Designing an antibody against a Ruminobacter dehydratase

The target is a 3-hydroxymyristoyl/3-hydroxydecanoyl-(acyl carrier protein) dehydratase sequence from Ruminobacter: MNLPDFGKSEVSENSLRIQARFPEKLDWFNGHFEYRKIFPGVGQLYVISRLAEKFFGINLNTDGVSFDTVKYNHMIFPETEAVISISVGNGSLSFVIADASDESMIYSQGKISFGK

The starting binder is an antibody Fv, a pair of heavy and light variable domains: VH: EVQLLESGGGLVQPGGSLRLSCAASGFNIEDYDMSWVRQAPGKGLEWVSSISSDIGMNYYADSVKGRFTISRDNSKNTLYLQMNSLRAEDTAVYYCARILDAFTTSPDDQNVWGQGTTVTVSS VL: QAVLTQPASLSASPGASASLTCTLRSGLNAGGYTIYWYQQKPGSPPQYLLRYSSDSNKQQGSGVPSRFSGSKDASANAGILLISGLQSEDEADYYCMIWHSTAWVFGGGTKLTVL

In silico complex, binder last:
């Protein structure tokens, strides 16, 4: 299992807001001994890439894609409930992963350029 | 070896219902996004509906929302399209399709379409 | 404005090349999309030809000759299907398709005539 459990979504031609729960069973949480499990940054970018494909048809797994300003502000632990927001512009995509109960708590955010 | 076979088409009056089936062989439909695409006589291709393998979403064209329901039975390896409240403009050949996204890079995984089943909505 | 625009018809001579365009509407960036191409002959289902995102992310359909290739023209905001070495059996309708806004969207199709 490589994707969170997705819930309610609000979708337009150029925006997505979707609820996501990160269950402990996700493969991304495996591989740490004696430490608390975390959902790694590379896994977060994978989730964003899959959502971009599924909701906009934007392929971020291709040439001409750059991850310009990605910040990982807080760790995502098992069973975290988040809201993922994506906005699509001409040649770019912005994302925010925030806590579902306190959206001022931002786990990660960034901008991805494509189409180069 | 990968094949899709549609059935369940026919003649139906406006307001009627039909259920289309698509039997898959050579792969497990639970692992792939699956779609229905239709073509009215003398017209181009029109997407109808898709069911995702990985995000739990069903998608519908605006023209069919609230009337058509996509589903699958993984134990029978079969995709379905339940069509209710049929209209004359639903008259078309209906194709079942496996359409792979850009994350599928294996040359052995291919987009596959069936031969189609004809639905005629006429009084 | 339609999401995808294709010219209604195109003619080319046997042995020549045909360049079929699939233009995305203003506000969309072709560079971000995977563009799928299908061929359809009268009375037959559509046949998958290829998809193209970039030179590193593309796929030729099974049994599709290498004279069919995909590319993009960024300045035209378009996907391109190139058919080189045209043969009489290439006379067909050609459709492009993208996933956009939770829907597969087809272009209107181009009828290619080989004369």
């Amino acid at each position: 299992m490589n994707l969170p459990d997705f819930g309610k979504s609000e979708v337009s031609e150029n925006s997505l807001r979707i609820q996501a729960r990160f269950p402990e069973k996700l493969d991304w949480f495996n591989g740490h001994f004696e430490y608390r499990k975390i959902f790694p940054g590379v896994g977060q970018l994978y989730v964003i890439s899959r959502l971009a494909e599924k909701f906009f048809g934007i392929n971020l797994n291709t040439d001409g894609v750059s991850f310009d300003t990605v910040k990982y502000n807080h760790m995502i632990f098992p069973e975290t409930e988040a809201v993922i927001s994506i906005s699509v512009g001409n040649g770019s995509l912005s994302f925010v992963i925030a806590d579902a109960s306190d959206e001022s708590m931002i786990y990660s955010q960034g901008k991805i350029s494509f189409g180069k | 070896e990968v094949q899709l076979l549609e059935s369940g088409g026919g003649l139906v009056q406006p307001g009627g219902s039909l259920r289309l089936s698509c039997a898959a062989s050579g792969f497990n439909i639970e692992d792939y996004d699956m779609s229905w695409v239709r073509q009215a006589p003398g017209k181009g291709l029109e997407w109808v509906s898709s069911i995702s393998s990985d995000i739990g979403m069903n998608y519908y064209a605006d023209s069919v929302k609230g009337r058509f329901t996509i589903s699958r039975d993984n134990s029978k390896n079969t995709l379905y399209l339940q069509m209710n409240s049929l209209r004359a403009e639903d008259t078309a050949v209906y194709y079942c399709a496996r359409i792979l996204d850009a994350f599928t890079t294996s040359p052995d995984d291919q987009n596959v379409w069936g031969q189609g089943t004809t639905v005629t909505v006429s009084s | 404005q339609a999401v995808l625009t294709q010219p209604a018809s195109l003619s080319a001579s046997p042995g020549a090349s045909a360049s079929l365009t699939c233009t995305l509407r203003s506000g969309l960036n072709a560079g971000g999309y995977t563009i799928y191409w299908y061929q359809q002959k009268p009375g037959s289902p559509p046949q998958y030809l290829l998809r193209y995102s970039s030179d590193s992310n593309k796929q030729q359909g099974s049994g599709v000759p290498s004279r069919f290739s995909g590319s993009k023209d960024a300045s035209a905001n378009a996907g391109i299907l190139l058919i080189s070495g045209l043969q009489s059996e290439d006379e067909a309708d050609y459709y492009c398709m993208i996933w956009h806004s939770t829907a597969w969207v087809f272009g209107g199709g181009t009828k290619l005539t080989v004369l």

The site centers on a target helix carrying Y46, R50, E53, K54, F55 and F56, and on the following loop, from G57 to D63. The heavy chain meets the helix with aspartates and hydrophobic side chains. The light chain covers the helix end and the loop, and also reaches target E13 and N90.

Binder residues are labeled heavy or light, and numbering runs sequentially along each chain, without an antibody scheme. None of these binders has been made or tested; every structure and outcome is computed. Each round starts from the best design so far, called the parent.

Round 1. The binder with light W99R, in CDR-L3, is predicted to outbind the parent. The tryptophan hydrogen-bonds to the backbone of target E53 and K54 and rests against K54 and G57. Arginine keeps that packing and the K54 bond, loses the E53 bond, and puts its positive charge near that of K54. Elsewhere, heavy F103 gains a backbone hydrogen bond to target E53, while heavy D101 loses its salt bridge to target R50. These mixed changes do not readily explain the gain. The substitution is carried forward.

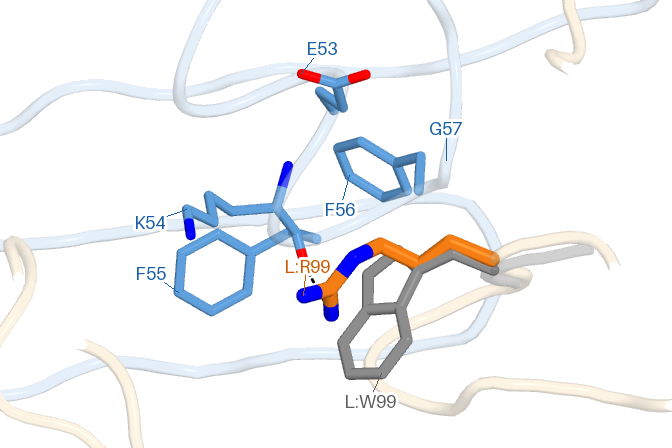
Light W99R beside target E53, K54 and G57, with the old side chain gray, the new one orange and target residues blue. Each close-up shows one of several predicted models, with close polar atoms joined by dashes; the discussion ignores those that don't recur across predictions.

Round 2. Light T34D and light S101G together have an unfavorable predicted effect on binding. In CDR-L1, the aspartate keeps threonine's hydrogen bond to target N59 and adds packing there. In CDR-L3, glycine replaces a serine that only grazes the target, and forms a backbone hydrogen bond with target F56. Heavy D101 regains its bridge to target R50, but light Y33 loses contact with target I58. The new polar contacts do not add up to a better design, and neither substitution can be blamed alone. Both are dropped.

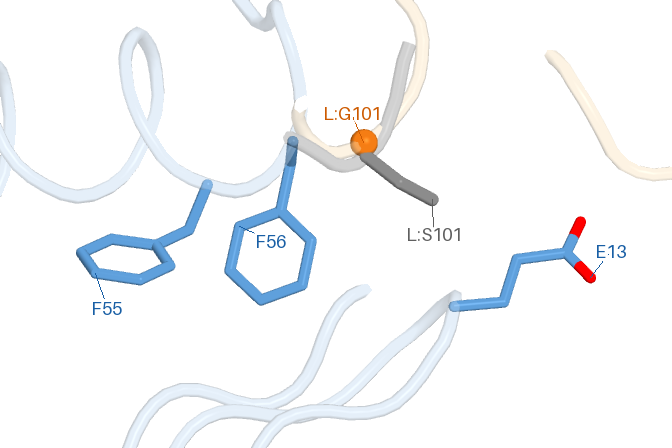
Light S101G with target E13, F55 and F56.

Round 3. Predicted affinity after heavy S52D and light Y33R stands above that of the parent. The serine in CDR-H2 has no lasting contact, whereas aspartate lies against target K54 and forms a salt bridge with it. In CDR-L1, tyrosine's packing against target G57 and I58 gives way to an arginine hydrogen bond to the backbone of target F56. Both make chemical sense: an acid complements lysine, and the end of a helix offers carbonyls to a donor. The pair shares the credit and enters the parent.

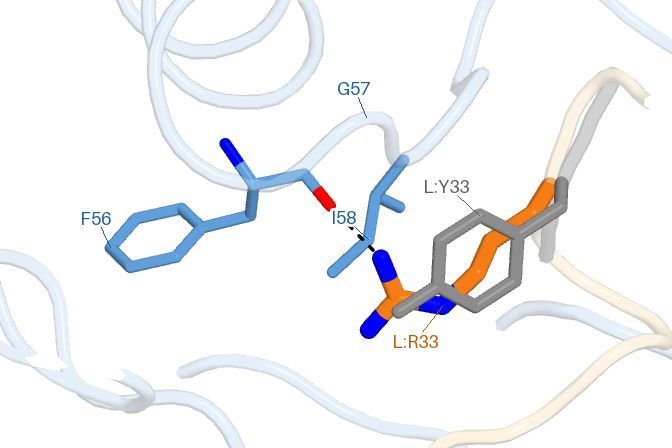
Light Y33R with target F56, G57 and I58.

Round 4. Restoring two starting residues with light R33Y and light R99W likely disfavors complex formation, according to the prediction. Tyrosine trades the bond to target F56 for packing against G57 and I58. Tryptophan recovers its bond to the target E53 backbone and removes the positive charge beside K54. Nearby, light S101 loses a backbone hydrogen bond with target F55. The result suggests that at least one of these rings suits the helix end less well than arginine. Both arginines stay.

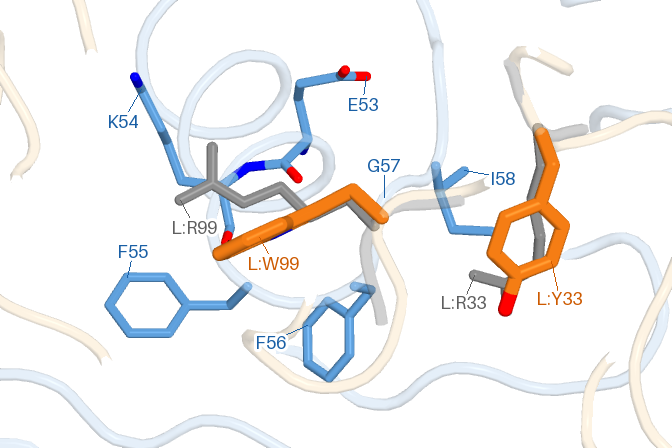
Light R99W and light R33Y along target E53 through I58.

Round 5. The bottom line on light S101V and light T102A is improved predicted binding. Both CDR-L3 positions keep their backbone hydrogen bonds with target F55, and alanine still touches that residue as threonine does. Valine adds packing against target V11 and S12, a plausible benefit of a larger nonpolar side chain, though its effect is not isolated. Light L28 also settles against target E13, and light R33 against target G57. Both substitutions are kept.

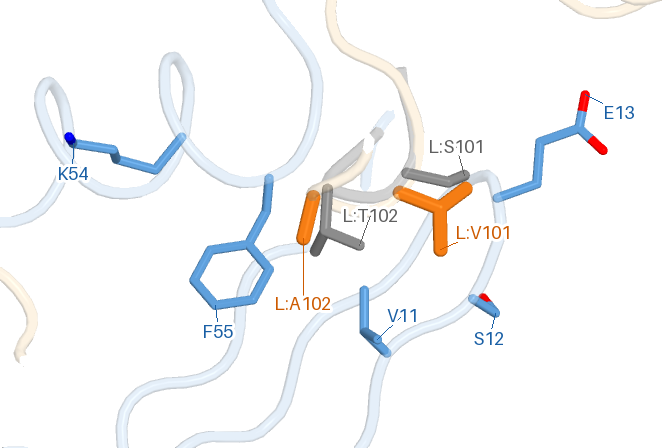
Light S101V and light T102A with target V11, S12, E13 and F55.

Round 6. The binder with heavy N28T is predicted to match the parent. Neither asparagine nor threonine makes a persistent target contact from this CDR-H1 position, which probably explains the tie. Heavy F103 loses contact with target Y46 at no evident cost. The parent is unchanged.

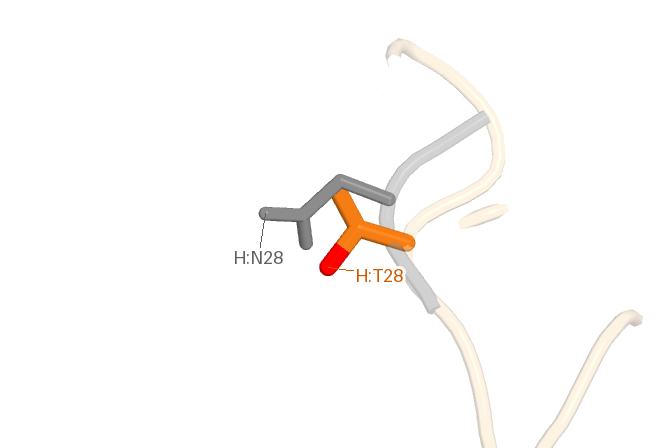
Heavy N28T, with no target residue near enough to be drawn.

Round 7. For light S56L with light R99Y, the predicted effect on binding is strongly unfavorable. In CDR-L2, leucine touches target D63 but cannot replace serine's hydrogen bond to it. Tyrosine lies against target G57 and gives up arginine's packing and backbone bond at K54. The backbone hydrogen bond between light T34 and target G57 also disappears. Lost polar pairing at either site could account for the drop, and the pair is discarded.

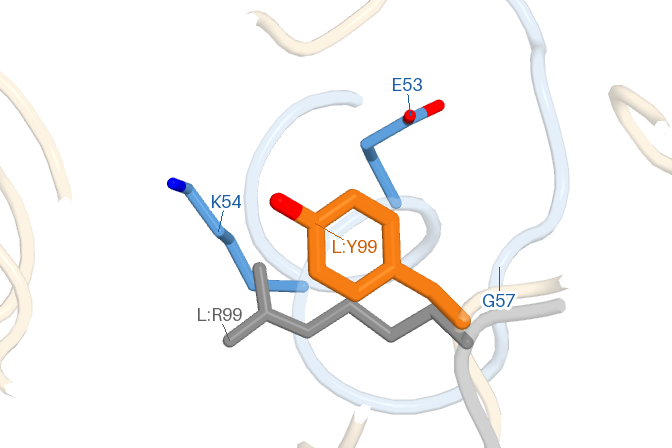
Light R99Y with target E53, K54 and G57.

Round 8. Computed affinity after light S53T and light R99Q stands about level with that of the parent. Threonine in CDR-L2 loses serine's hydrogen bond to target N59 but packs against both N59 and T62. Glutamine preserves arginine's contacts with target K54, without the like charge, and adds a backbone bond with G57. This suggests that light position 99 need not be positive, although the two substitutions could be offsetting each other. Neither is adopted.

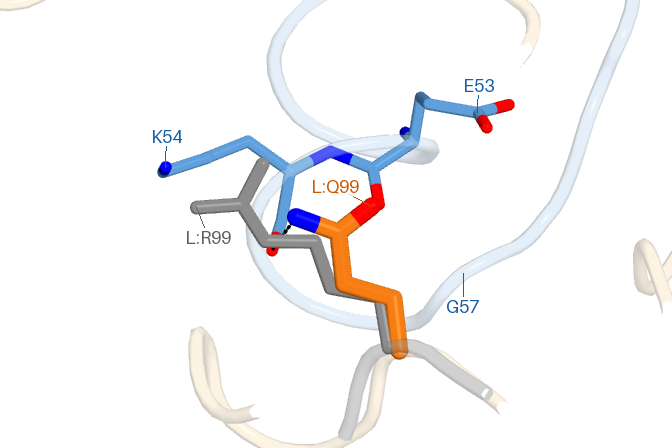
Light R99Q with target E53, K54 and G57.

Round 9. Heavy D101Q with light N57H is expected to disfavor complex formation. The CDR-H3 aspartate forms salt bridges with target R50 and K54 while sitting near the negative E53. Glutamine relieves that repulsion but forfeits the bridges. In CDR-L2, histidine keeps asparagine's bond to the target N61 backbone and its contact with T62, and adds packing against N61. The lost charge pairing seems the likelier cause, though neither substitution is tried alone. The parent stays.

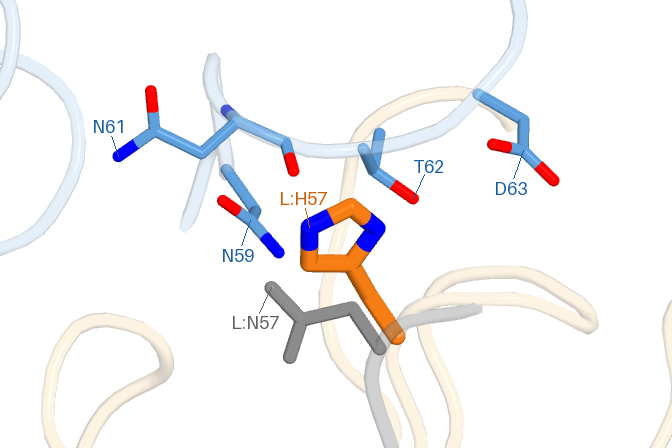
Light N57H with target N59, N61, T62 and D63.

Round 10. The bottom line on light R33Y alone is much poorer predicted binding. Arginine bonds to the target F56 backbone and, in this parent, lies along G57 and I58. Tyrosine retains only the G57 contact. Its neighbors suffer too: light T34 loses its backbone bond with target G57, light L28 leaves target E13, and light V101 leaves target V11. Despite some new contacts elsewhere, the ring appears to disturb how the light chain sits. Arginine is retained.

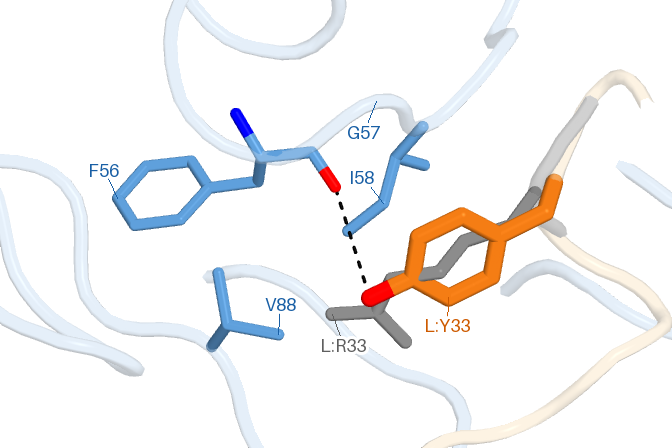
Light R33Y with target F56, G57, I58 and V88.

Round 11. The binder with light R99W and light V101S is predicted to underperform the parent by a wide margin. Tryptophan keeps the bond to the target K54 backbone and adds contact with G57. Serine gives up valine's packing against target V11 and S12, along with the backbone bond to F55. Light R33 also loses its packing against target G57 and I58, and light T34 again loses its bond with G57. The damage cannot be divided between the two reversions, and both are rejected.

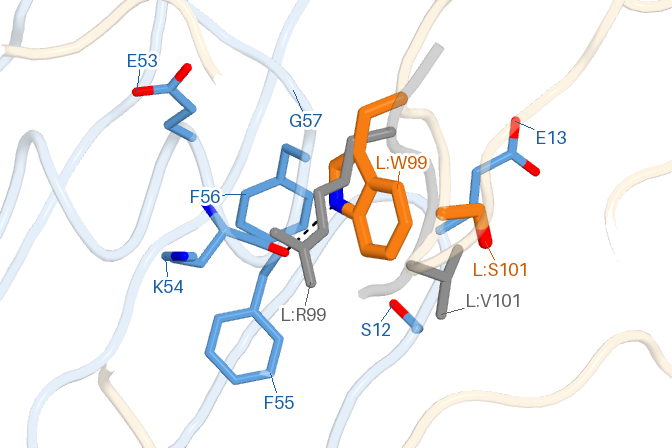
Light R99W and light V101S with target S12, E13 and E53 through G57.

Round 12. Light R33M with light Y36V has a roughly neutral predicted effect. Methionine touches target G57 but lacks arginine's F56 bond and I58 contact. Light Y36 only brushes target E53, and valine there has no stable contact. Methionine thus makes the same direct contact as tyrosine in round 10, yet the bond between light T34 and target G57 survives. A flexible, unbranched shape may matter more than charge at light position 33, with the caveat that the valine could contribute. The parent is kept.

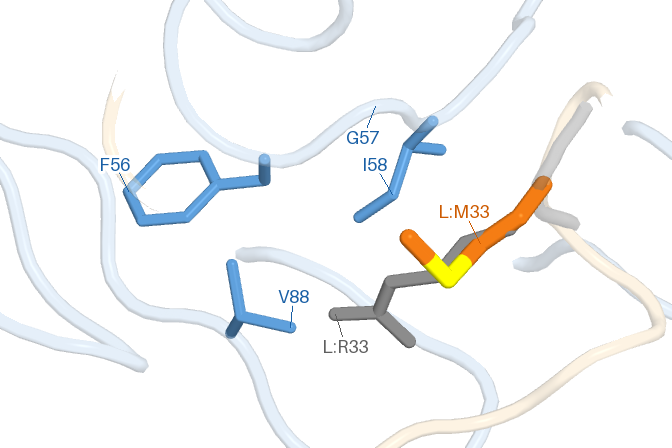
Light R33M with target F56, G57, I58 and V88.

Round 13. Modeled affinity after heavy D52S and light R33Y stands far below that of the parent. Serine abandons the salt bridge and packing at target K54, while tyrosine once more keeps only G57. Light T34 loses its bond with target G57, and light N29 its bond to target N90. Because light R33Y causes a large drop by itself, this round says little about the separate worth of heavy D52. Neither substitution is kept.

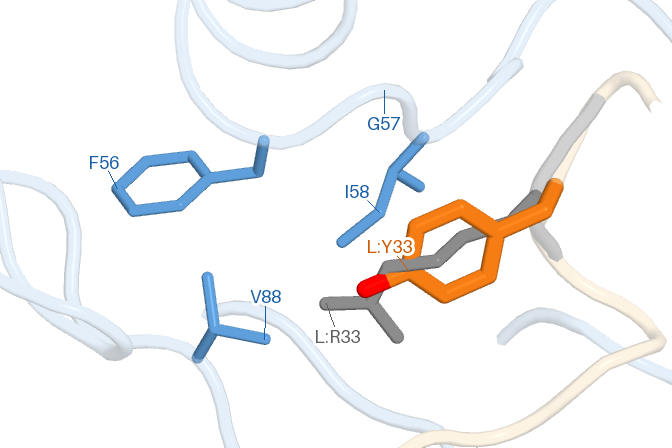
Light R33Y beside target F56, G57, I58 and V88.

Round 14. Light G32L with light R99Y is predicted to strongly disfavor complex formation. Leucine in CDR-L1 preserves glycine's backbone bond with target N59 and adds packing against I58 and F114. Tyrosine this time holds the bond to the target K54 backbone and touches K54 and G57. Those direct contacts look good, but light R33 and light T34 both lose their hold on target G57, as in round 7. The shared tyrosine is a suspect, although replacing glycine may carry its own cost. The pair is dropped.

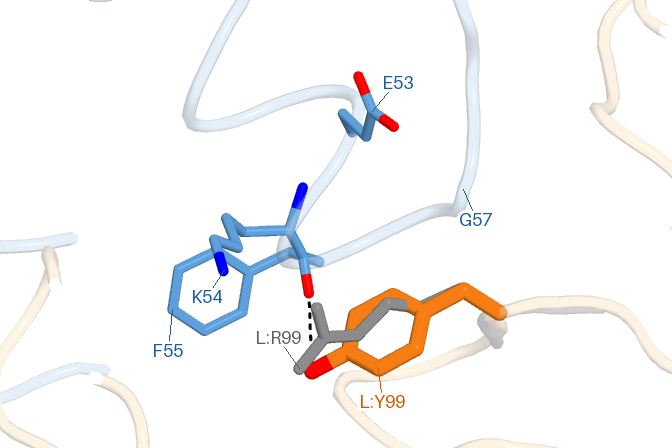
Light R99Y with target E53, K54, F55 and G57.

Round 15. The bottom line on heavy I55W is that predicted binding is essentially unaffected. The CDR-H2 isoleucine touches target F6 and K54, and tryptophan extends that reach to L3, R50 and L51. Meanwhile, heavy D101 loses its salt bridges to target R50 and K54, so the extra packing and the lost charge pairing may cancel. Isoleucine stays.

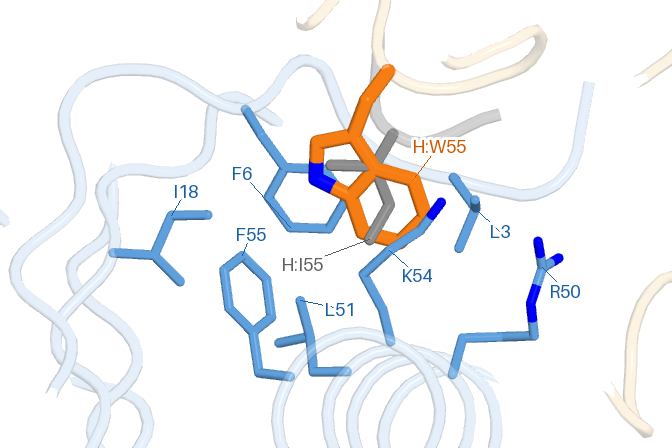
Heavy I55W with target L3, F6, R50, L51 and K54.

The best design is the one from round 5, carrying heavy S52D and light Y33R, W99R, S101V and T102A. It is predicted to bind far better than the starting antibody, and its interface is modeled with confidence.

Its sequence is: VH: EVQLLESGGGLVQPGGSLRLSCAASGFNIEDYDMSWVRQAPGKGLEWVSSIDSDIGMNYYADSVKGRFTISRDNSKNTLYLQMNSLRAEDTAVYYCARILDAFTTSPDDQNVWGQGTTVTVSS VL: QAVLTQPASLSASPGASASLTCTLRSGLNAGGRTIYWYQQKPGSPPQYLLRYSSDSNKQQGSGVPSRFSGSKDASANAGILLISGLQSEDEADYYCMIRHVAAWVFGGGTKLTVL

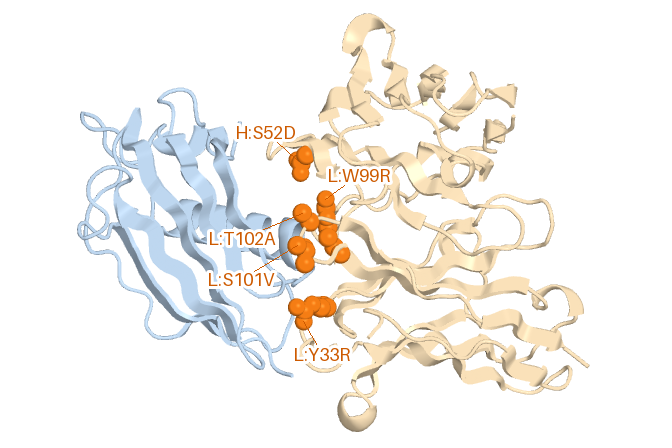
The whole final complex, with the target pale blue, the binder pale orange and side chains that differ from the start as orange spheres.

On the heavy side, the predictions favor acids facing the target's basic helix residues. Heavy D33, D52, D54 and D101 all pair with target K54, and the last two also reach R50, though no round isolates any one of them. Heavy F103, never varied, lies along the same helix. Enlarging heavy I55 to tryptophan brings no net gain.

On the light side, the predictions favor long, flexible side chains where the helix ends. Arginine serves at light positions 33 and 99, and paired substitutions suggest that methionine is tolerated at the former and glutamine at the latter. Light V101 and A102 together provide compact nonpolar contact with target V11, S12 and F55. Small polar residues in CDR-L2 supply hydrogen bonds along target N59 to D63.

The main thing to avoid is tyrosine at light position 33, followed by tryptophan and probably tyrosine at light position 99. Every large predicted loss coincides with losing the backbone bond between light T34 and target G57. That association does not prove cause, but the predictions favor preserving this close backbone fit over adding bulky contacts around it.